Student: The target is the Lactobacillus Txe/YoeB family addiction module toxin: MDLIWTDRAWNEYLTWYSKGESKIVKRINKLIEDIKRHPYTGIGRPEGMQKDSQHRWARRVTHSDRLVYCIEDHRLVIYSCMTHYEGFKNDK

The starting nanobody, numbered sequentially like the target, is: DVQLVESGGGLVQPGGSLRLSCAASGDTFGIYGVGWYRQAPGKQRELVATILILGTTNYADSVKGRFTISRDNAKNTVYLQMNSLRPEDTAVYYCNAKVARPLRPEESYWGQGTLVTVSS

Modelled complex:
Amino acid sequence: MDLIWTDRAWNEYLTWYSKGESKIVKRINKLIEDIKRHPYTGIGRPEGMQKDSQHRWARRVTHSDRLVYCIEDHRLVIYSCMTHYEGFKNDK
Amino acid sequence: DVQLVESGGGLVQPGGSLRLSCAASGDTFGIYGVGWYRQAPGKQRELVATILILGTTNYADSVKGRFTISRDNAKNTVYLQMNSLRPEDTAVYYCNAKVARPLRPEESYWGQGTLVTVSS
Repeated sequence: MDLIWTDRAWNEYLTWYSKGESKIVKRINKLIEDIKRHPYTGIGRPEGMQKDSQHRWARRVTHSDRLVYCIEDHRLVIYSCMTHYEGFKNDK
Repeated sequence: DVQLVESGGGLVQPGGSLRLSCAASGDTFGIYGVGWYRQAPGKQRELVATILILGTTNYADSVKGRFTISRDNAKNTVYLQMNSLRPEDTAVYYCNAKVARPLRPEESYWGQGTLVTVSS
């Protein structure tokens, strides 16, 4: 399964490296490998994003950060990895 | 693979200036940081300056206020502007790129170096 990064996701991934957050980088890599084996189950509390026309899913990177992805034509597309989960804005 | 080519070294008098360039080519997509290092004869290689993807810079104390690191993303090139040069700045200057590789360990690449000689 090919791994594709949006410009946003790639910039956020490199940002984790530039901040020296090696544990977060390793966590993201583990999540990606787990997604490749079972896209909708596994580590990081996989959750389908509601009302999303692209059928995107999320897994937890940190308390506040999510890995947002979808599977498209046998490709894993990463949309973001430093994203606030938008559905939680109203819970503050 | 990433290739780094340094240029701009030479002989300069004390108090003079030089501008070093580090041009990156190859698979540069994952570069998240570039640094300049120097090695004088008989000494260990030491960090001079770094620039990270977000623009954050860091300098060795011995060069603060005299050297400036900068980046031109369109040319994949990082510069080191060296002003008020001293004989102690004489060294081979190397650039280093830190590269993120998804699902693999990060990598580091070095250039071949450019000689800077500061002498009367």

Tutor: Every structure and binding effect here is computed, not measured.

Student: Would I regret ordering nanobody replacements Gly30→Ile, Tyr32→Leu, Leu54→Phe and Leu103→Phe? Tyr32 rests against target Leu14, Tyr17 and Ser18, and Leu103 against target Leu3, Asn29, Ile32 and Glu33; the others only graze the toxin.

Tutor: Probably; predicted binding gets much worse. No reliable pose emerges, so the culprit is unclear.

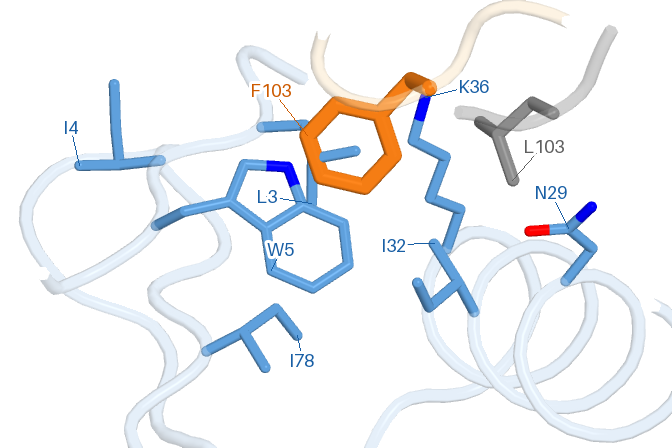
Leu103→Phe overlaid on the parent pose near target Leu3 and Ile32, with old side chain gray, new orange and target residues blue. Throughout, dashed lines are the polar contacts of just the one model drawn; only those that persist from model to model count as bonds in the text.

Student: Is affinity likely to rise or fall with Leu52→Ile, at target Ser18, and Leu103→Glu, in that Leu3/Ile32 patch?

Tutor: Likely to fall sharply, with no dependable pose. Glutamate may be unwelcome between hydrophobic side chains and the target's acidic Glu33.

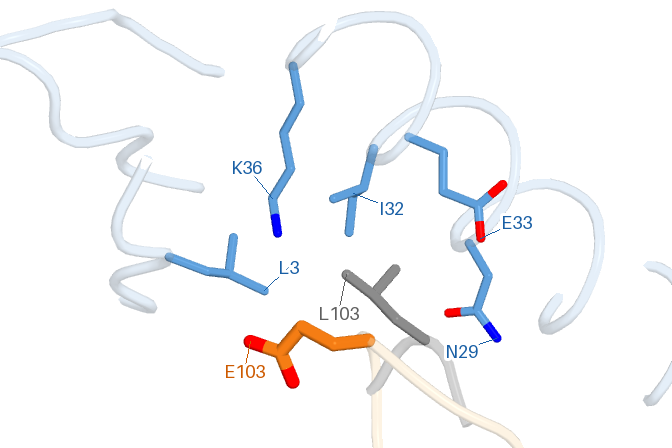
Leu103→Glu near target Leu3, Ile32 and Glu33.

Student: Rate Tyr32→Phe, Leu52→Gly, Ile53→Leu and Glu106→Pro. The old residues meet the target's Leu14–Ser18 helical stretch, with Ile53 on Leu14 and Glu106 on Tyr17.

Tutor: Predicted to help; this becomes the parent sequence. Phe32 and Leu53 gain backbone hydrogen bonds to target Ser18, and Leu103 gains one to target Tyr13. Pro106 stays on Tyr17. Tiny Gly52 may let the loops settle closer, though no replacement is isolated.

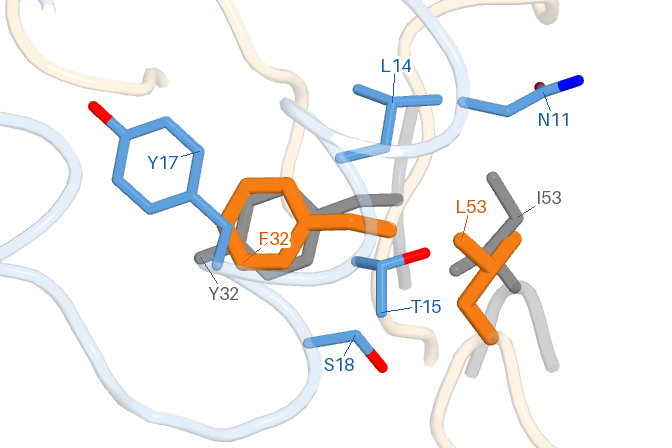
Tyr32→Phe and Ile53→Leu near target Leu14, Tyr17 and Ser18.

Student: Do Gly30→Ser and Arg104→Leu push affinity up or down? Gly30 grazes target Trp10 and Leu14; Arg104, target Tyr17 and Asn29.

Tutor: Up, by prediction, so both join the parent sequence. Their contacts remain faint, but the nanobody's Ala100 now lies against target Trp10, suggesting an indirect effect on loop shape.

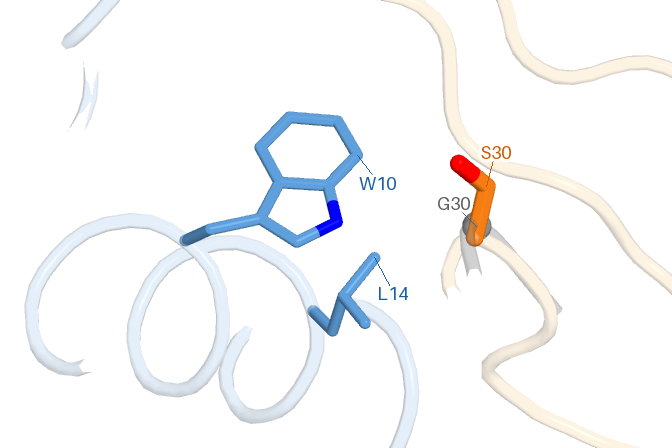
Gly30→Ser near target Trp10 and Leu14.

Student: What is expected from Ser30→Thr, Phe32→Ile, Gly52→Ala and Leu53→Trp? Phe32 and Leu53 hold target Leu14 and Ser18; the others make glancing contact.

Tutor: Greatly diminished binding is expected, with no trustworthy pose. Bulky tryptophan might crowd the helix, and isoleucine lacks the flat ring that covered Tyr17.

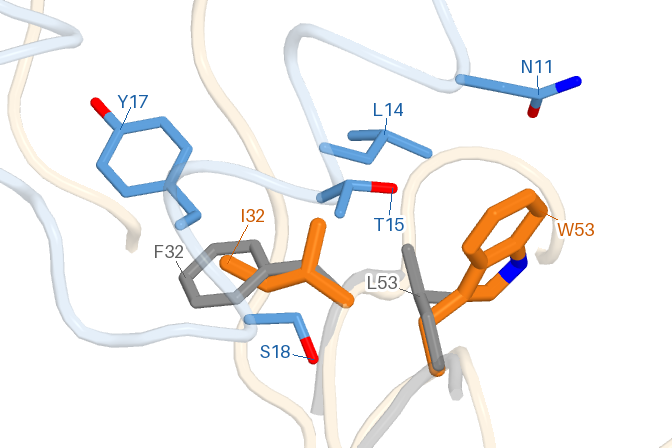
Leu53→Trp and Phe32→Ile overlaid on the parent pose near target Leu14 and Ser18.

Student: Do Phe32→Tyr, Leu54→Glu, Pro102→Gly and Pro106→Phe help or harm? Phe32 and Pro106 share target Tyr17, Leu54 skims target Lys19, and Pro102 sits on target Trp5 and Trp10.

Tutor: They harm predicted binding badly, leaving the pose uncertain. Losing both prolines could slacken CDR3, the third binding loop.

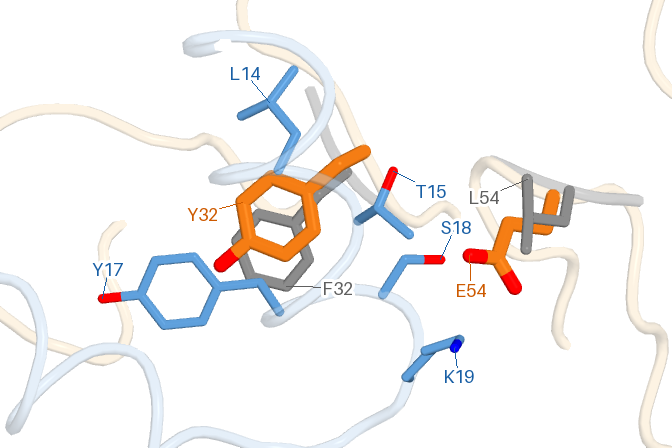
Phe32→Tyr and Leu54→Glu overlaid on the parent pose near target Tyr17 and Lys19.

Student: Would I regret Gly52→Glu, Arg101→Lys, Leu103→Phe and Leu104→Arg? Only Leu103 makes substantial contact, with target Leu3, Tyr13, Asn29 and Ile32.

Tutor: Probably; modelled binding is far weaker. Lys101 gains a backbone hydrogen bond to target Tyr17, but Phe103 lacks the one to Tyr13, and Ala100 leaves target Trp10 and Tyr13. The larger ring may displace the loop.

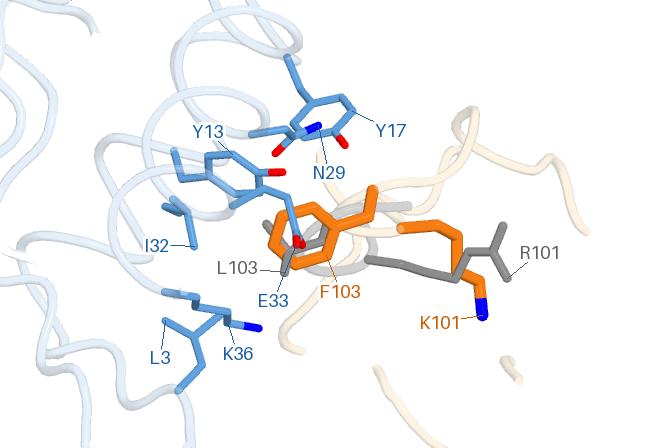
Leu103→Phe and Arg101→Lys near target Leu3, Tyr13 and Tyr17.

Student: Assess Phe29→Trp, Leu54→Trp, Pro102→Phe and Leu103→Ser. Phe29's backbone hydrogen-bonds to target Trp10, Leu54 brushes target Thr15, Pro102 covers both target tryptophans, and Leu103 occupies the Leu3/Ile32 patch.

Tutor: Likely to lose much affinity. Trp29 keeps its bond and Trp54 adds one to Thr15. However, Phe102 leaves Trp10 for the patch, which small, polar Ser103 vacates. That rearrangement plausibly outweighs the added bond.

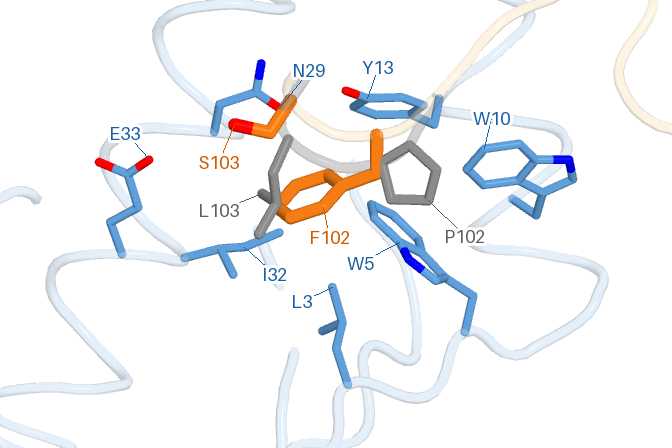
Pro102→Phe and Leu103→Ser near target Leu3, Trp5, Trp10 and Ile32.

Student: Rate Thr28→Ile, Gly33→Glu, Val34→Thr and Leu53→Ile. Only Leu53 touches the target steadily, at Leu14 and Ser18.

Tutor: Predicted to help, and all four enter the parent sequence. Ile53 keeps those contacts and adds target Thr15, so its branching may suit the helix. The other three still make no steady contact but could contribute through loop shape.

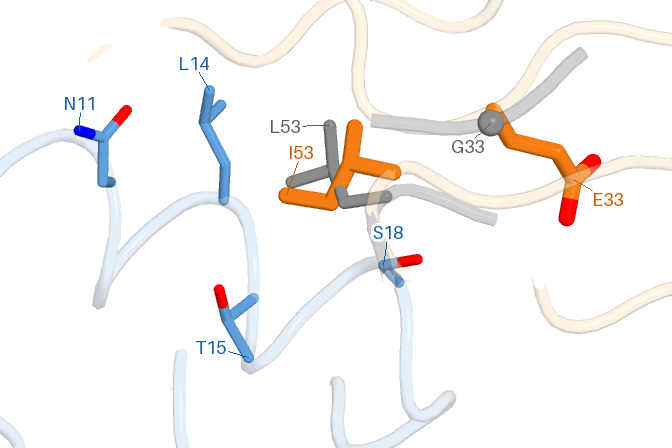
Leu53→Ile and Gly33→Glu, with target Leu14, Thr15 and Ser18.

Student: Up or down with Phe29→Gly, Phe32→Tyr, Thr56→Ile and Pro102→Val? Phe29 and Pro102 meet target Trp10, Phe32 meets target Leu14 and Tyr17, and Thr56 has no steady partner.

Tutor: Far down, in the prediction, without a credible pose. Glycine and valine may loosen both loops around Trp10.

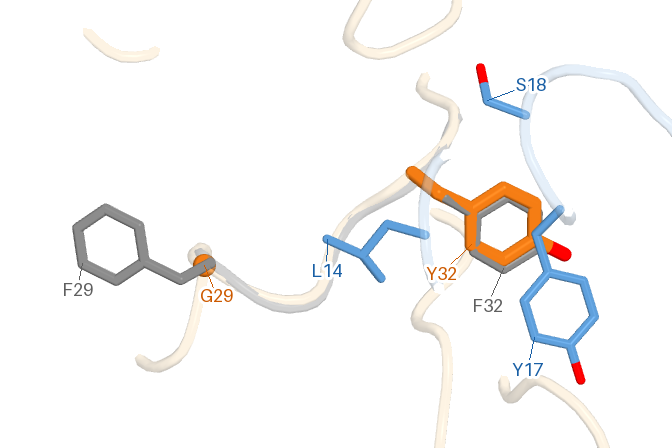
Phe32→Tyr and Phe29→Gly overlaid on the parent pose, with target Leu14, Tyr17 and Ser18.

Student: What is expected from Phe32→Trp, Ile53→His, Pro102→Trp and Leu103→Tyr? The first pair holds target Leu14 and Ser18; the second spans target Trp5, Trp10, Leu3 and Ile32.

Tutor: Much weaker binding is expected. Trp32 retains its contacts, while His53 trades its Ser18 bond for one to target Asn11. Trp102 leaves Trp10 for Leu3 and Ile32, which Tyr103 loses. These rings seem too large for the parent's arrangement.

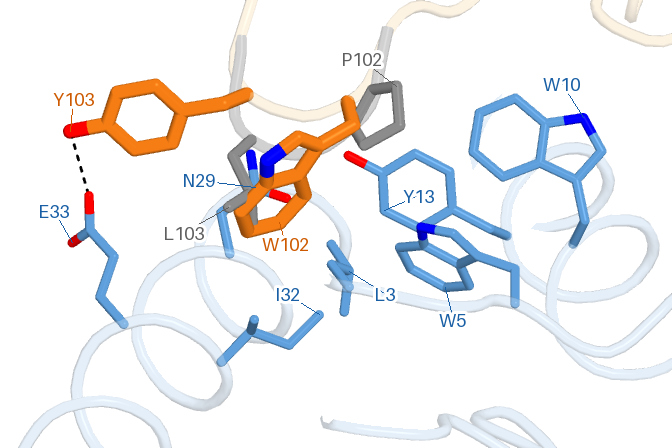
Pro102→Trp and Leu103→Tyr near target Leu3, Trp10 and Ile32.

Student: Do Phe29→Tyr, Ser30→Val, Phe32→Leu and Ala100→Pro help or harm? Phe29 and, faintly, Ser30 touch target Trp10; Phe32 lies on target Leu14 and Tyr17; Ala100 nestles among target Trp10, Tyr13 and Tyr17.

Tutor: They severely harm predicted binding, and no pose is convincing. Proline may distort the backbone among those aromatics, or losing Phe32's ring may matter.

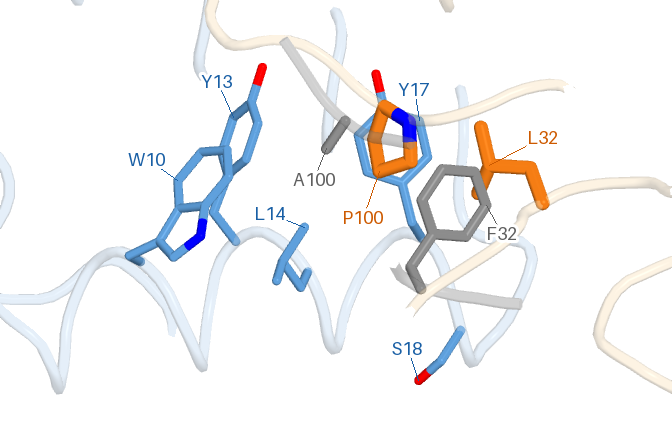
Ala100→Pro and Phe32→Leu near target Trp10, Tyr13 and Tyr17.

Student: Would I regret just Phe32→Tyr and Leu54→Glu? Phe32's backbone bonds to target Ser18, while Leu54 skims target Thr15 and Lys19.

Tutor: Not really; predicted binding is about unchanged, and the parent sequence stays. Tyr32 lacks that bond, but Glu54 contacts Thr15 and forms a salt bridge with Lys19, perhaps compensating. This casts suspicion on the proline replacements that accompanied this pair earlier.

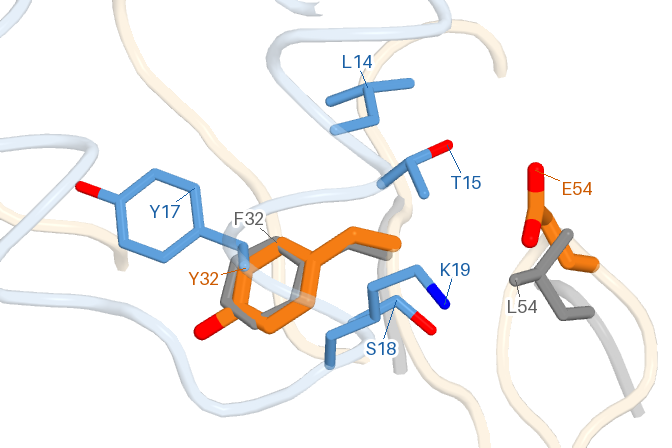
Phe32→Tyr and Leu54→Glu near target Thr15, Ser18 and Lys19.

Student: Assess Ser30→Gly, Phe32→Tyr, Leu54→Gly and Pro106→Glu. Phe32 and Pro106 lean on target Tyr17; Ser30 and Leu54 touch the helix lightly.

Tutor: Likely to lose considerable affinity. Tyr17 stays covered, but neither Tyr32 nor Ile53 bonds to target Ser18, and Ile53 also leaves Thr15. Added flexibility may weaken the grip.

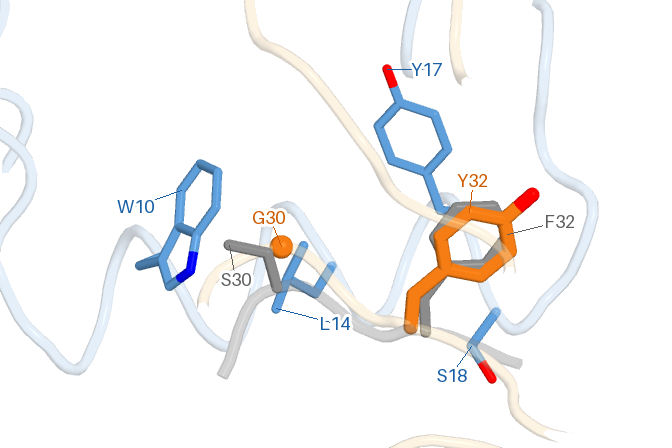
Phe32→Tyr and Ser30→Gly near target Trp10, Leu14 and Ser18.

Student: Rate Ala100→Leu and Pro102→Asn, which replace the residues lying against target Trp5, Trp10, Tyr13 and Tyr17.

Tutor: Predicted to hurt greatly, with no settled pose. Leucine may overfill alanine's space, and polar asparagine is probably a poor partner for tryptophan rings.

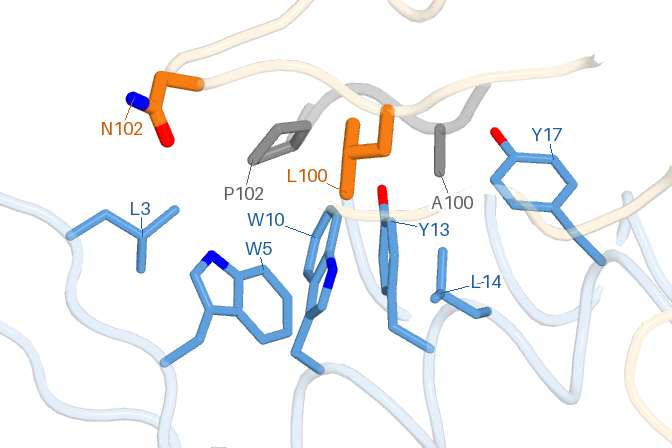
Ala100→Leu and Pro102→Asn overlaid on the parent pose near target Trp5, Trp10 and Tyr13.

Student: Up or down with Phe32→Tyr, Thr34→Arg, Pro102→Ile and Pro106→Gly? Phe32 and Pro106 contact target Tyr17, Pro102 the target tryptophans, and Thr34 nothing steadily.

Tutor: Steeply down, as computed, and the pose is unresolved. Isoleucine is hydrophobic too, so proline's rigidity may be what is missing, though Arg34 could also interfere.

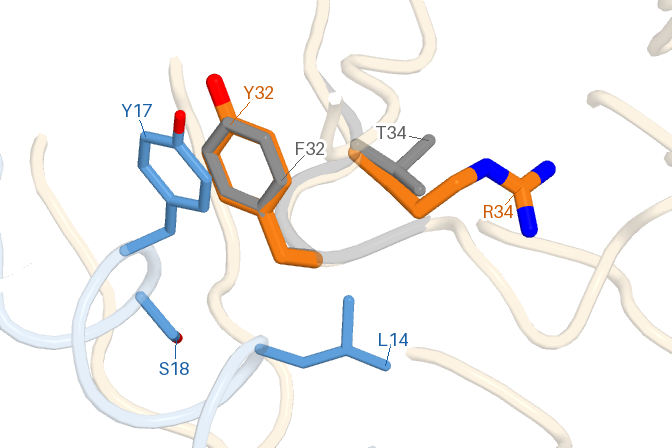
Phe32→Tyr and Thr34→Arg overlaid on the parent pose, with target Leu14, Tyr17 and Ser18.

Student: What is expected from Ile53→Leu, on target Leu14, Thr15 and Ser18, with Leu103→Arg, on target Leu3, Asn29 and Ile32?

Tutor: A large loss of binding is expected, with no reliable pose. Leu53 served in earlier parent sequences, so arginine's charge in a hydrophobic patch is the likelier cause.

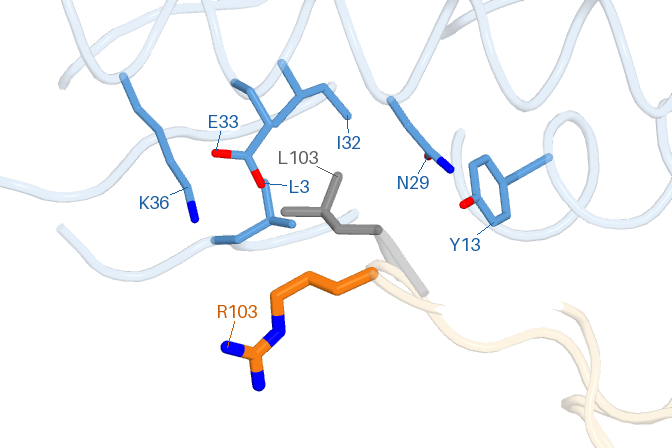
Leu103→Arg overlaid on the parent pose near target Leu3, Ile32 and Glu33.

Student: Do Ser30→Gly, Ile31→Tyr, Leu103→Phe and Pro106→Val help or harm? The first two graze target Leu14, Leu103 bonds to target Tyr13, and Pro106 contacts target Tyr17.

Tutor: They harm predicted binding greatly. Val106 keeps Tyr17 and Phe103 adds target Glu33, but the Tyr13 bond disappears and Ala100 again leaves Trp10 and Tyr13. That repetition suggests phenylalanine shifts CDR3.

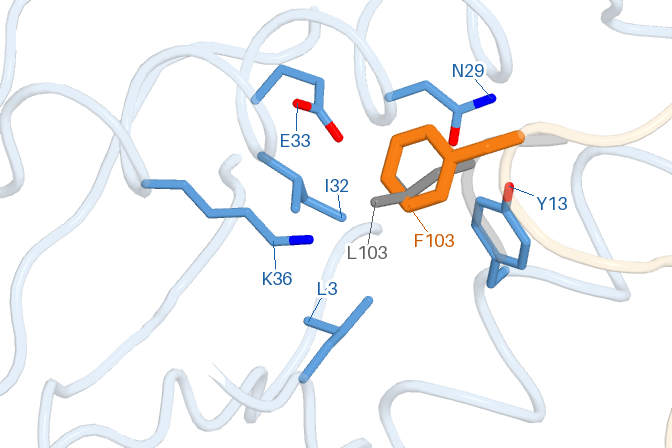
Leu103→Phe near target Leu3, Tyr13 and Ile32.

Student: Would I regret Ser30→Gly, Thr34→Arg, Gly52→Asp and Pro106→Glu? Ser30 brushes target Trp10, Thr34 has no steady partner, Gly52 skims target Ser18, and Pro106 rests on target Tyr17.

Tutor: Probably; predicted binding drops a long way. Asp52 presses on Ser18, while Ile53 loses Ser18 and Thr15, and Glu106 scarcely reaches Tyr17. Aspartate may be displacing its neighbor.

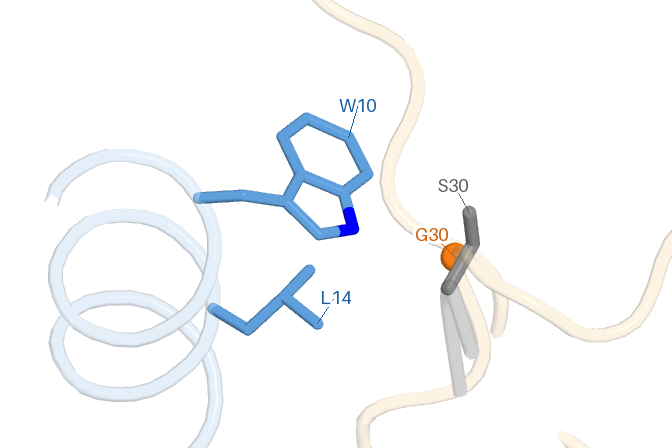
Ser30→Gly near target Trp10 and Leu14.

Student: Which design comes out best, and what does this target want?

Tutor: The parent sequence from round nine, predicted to bind far better than the start, in a confidently modelled complex: DVQLVESGGGLVQPGGSLRLSCAASGDIFSIFETGWYRQAPGKQRELVATIGILGTTNYADSVKGRFTISRDNAKNTVYLQMNSLRPEDTAVYYCNAKVARPLLPPESYWGQGTLVTVSS

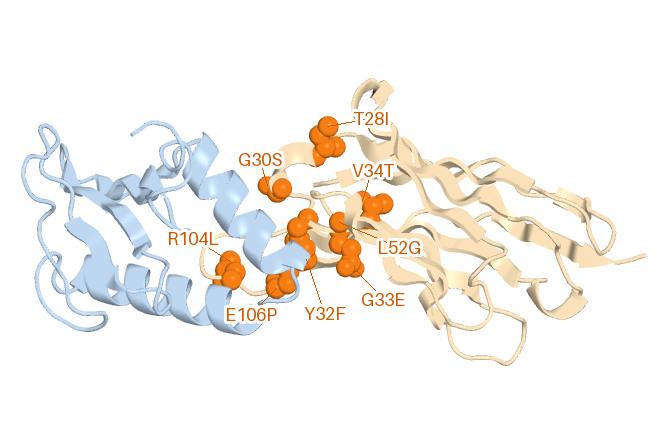
The final complex, with target pale blue, nanobody pale orange and side chains differing from the start as orange spheres.

Tutor: The predictions favor compact, nonpolar CDR3 residues: Ala100 among target Trp10, Tyr13 and Tyr17; Pro102 on Trp5 and Trp10; Pro106 on Tyr17; and Leu103 against Leu3, Asn29 and Ile32, with a backbone bond to Tyr13.

Along the target's helix, they favor aromatic Phe32 and branched Ile53 covering Leu14 and bonding through their backbones to Ser18, plus Phe29's backbone bond to Trp10. Small Ser30 and Gly52 accompany this fit, and Tyr32 is tolerated alongside Glu54.

Since replacements always come in groups, individual preferences remain inferences. Still, the predictions argue against enlarging nanobody positions 52 or 100, removing either CDR3 proline, or putting a charged, small polar or aromatic side chain at 103.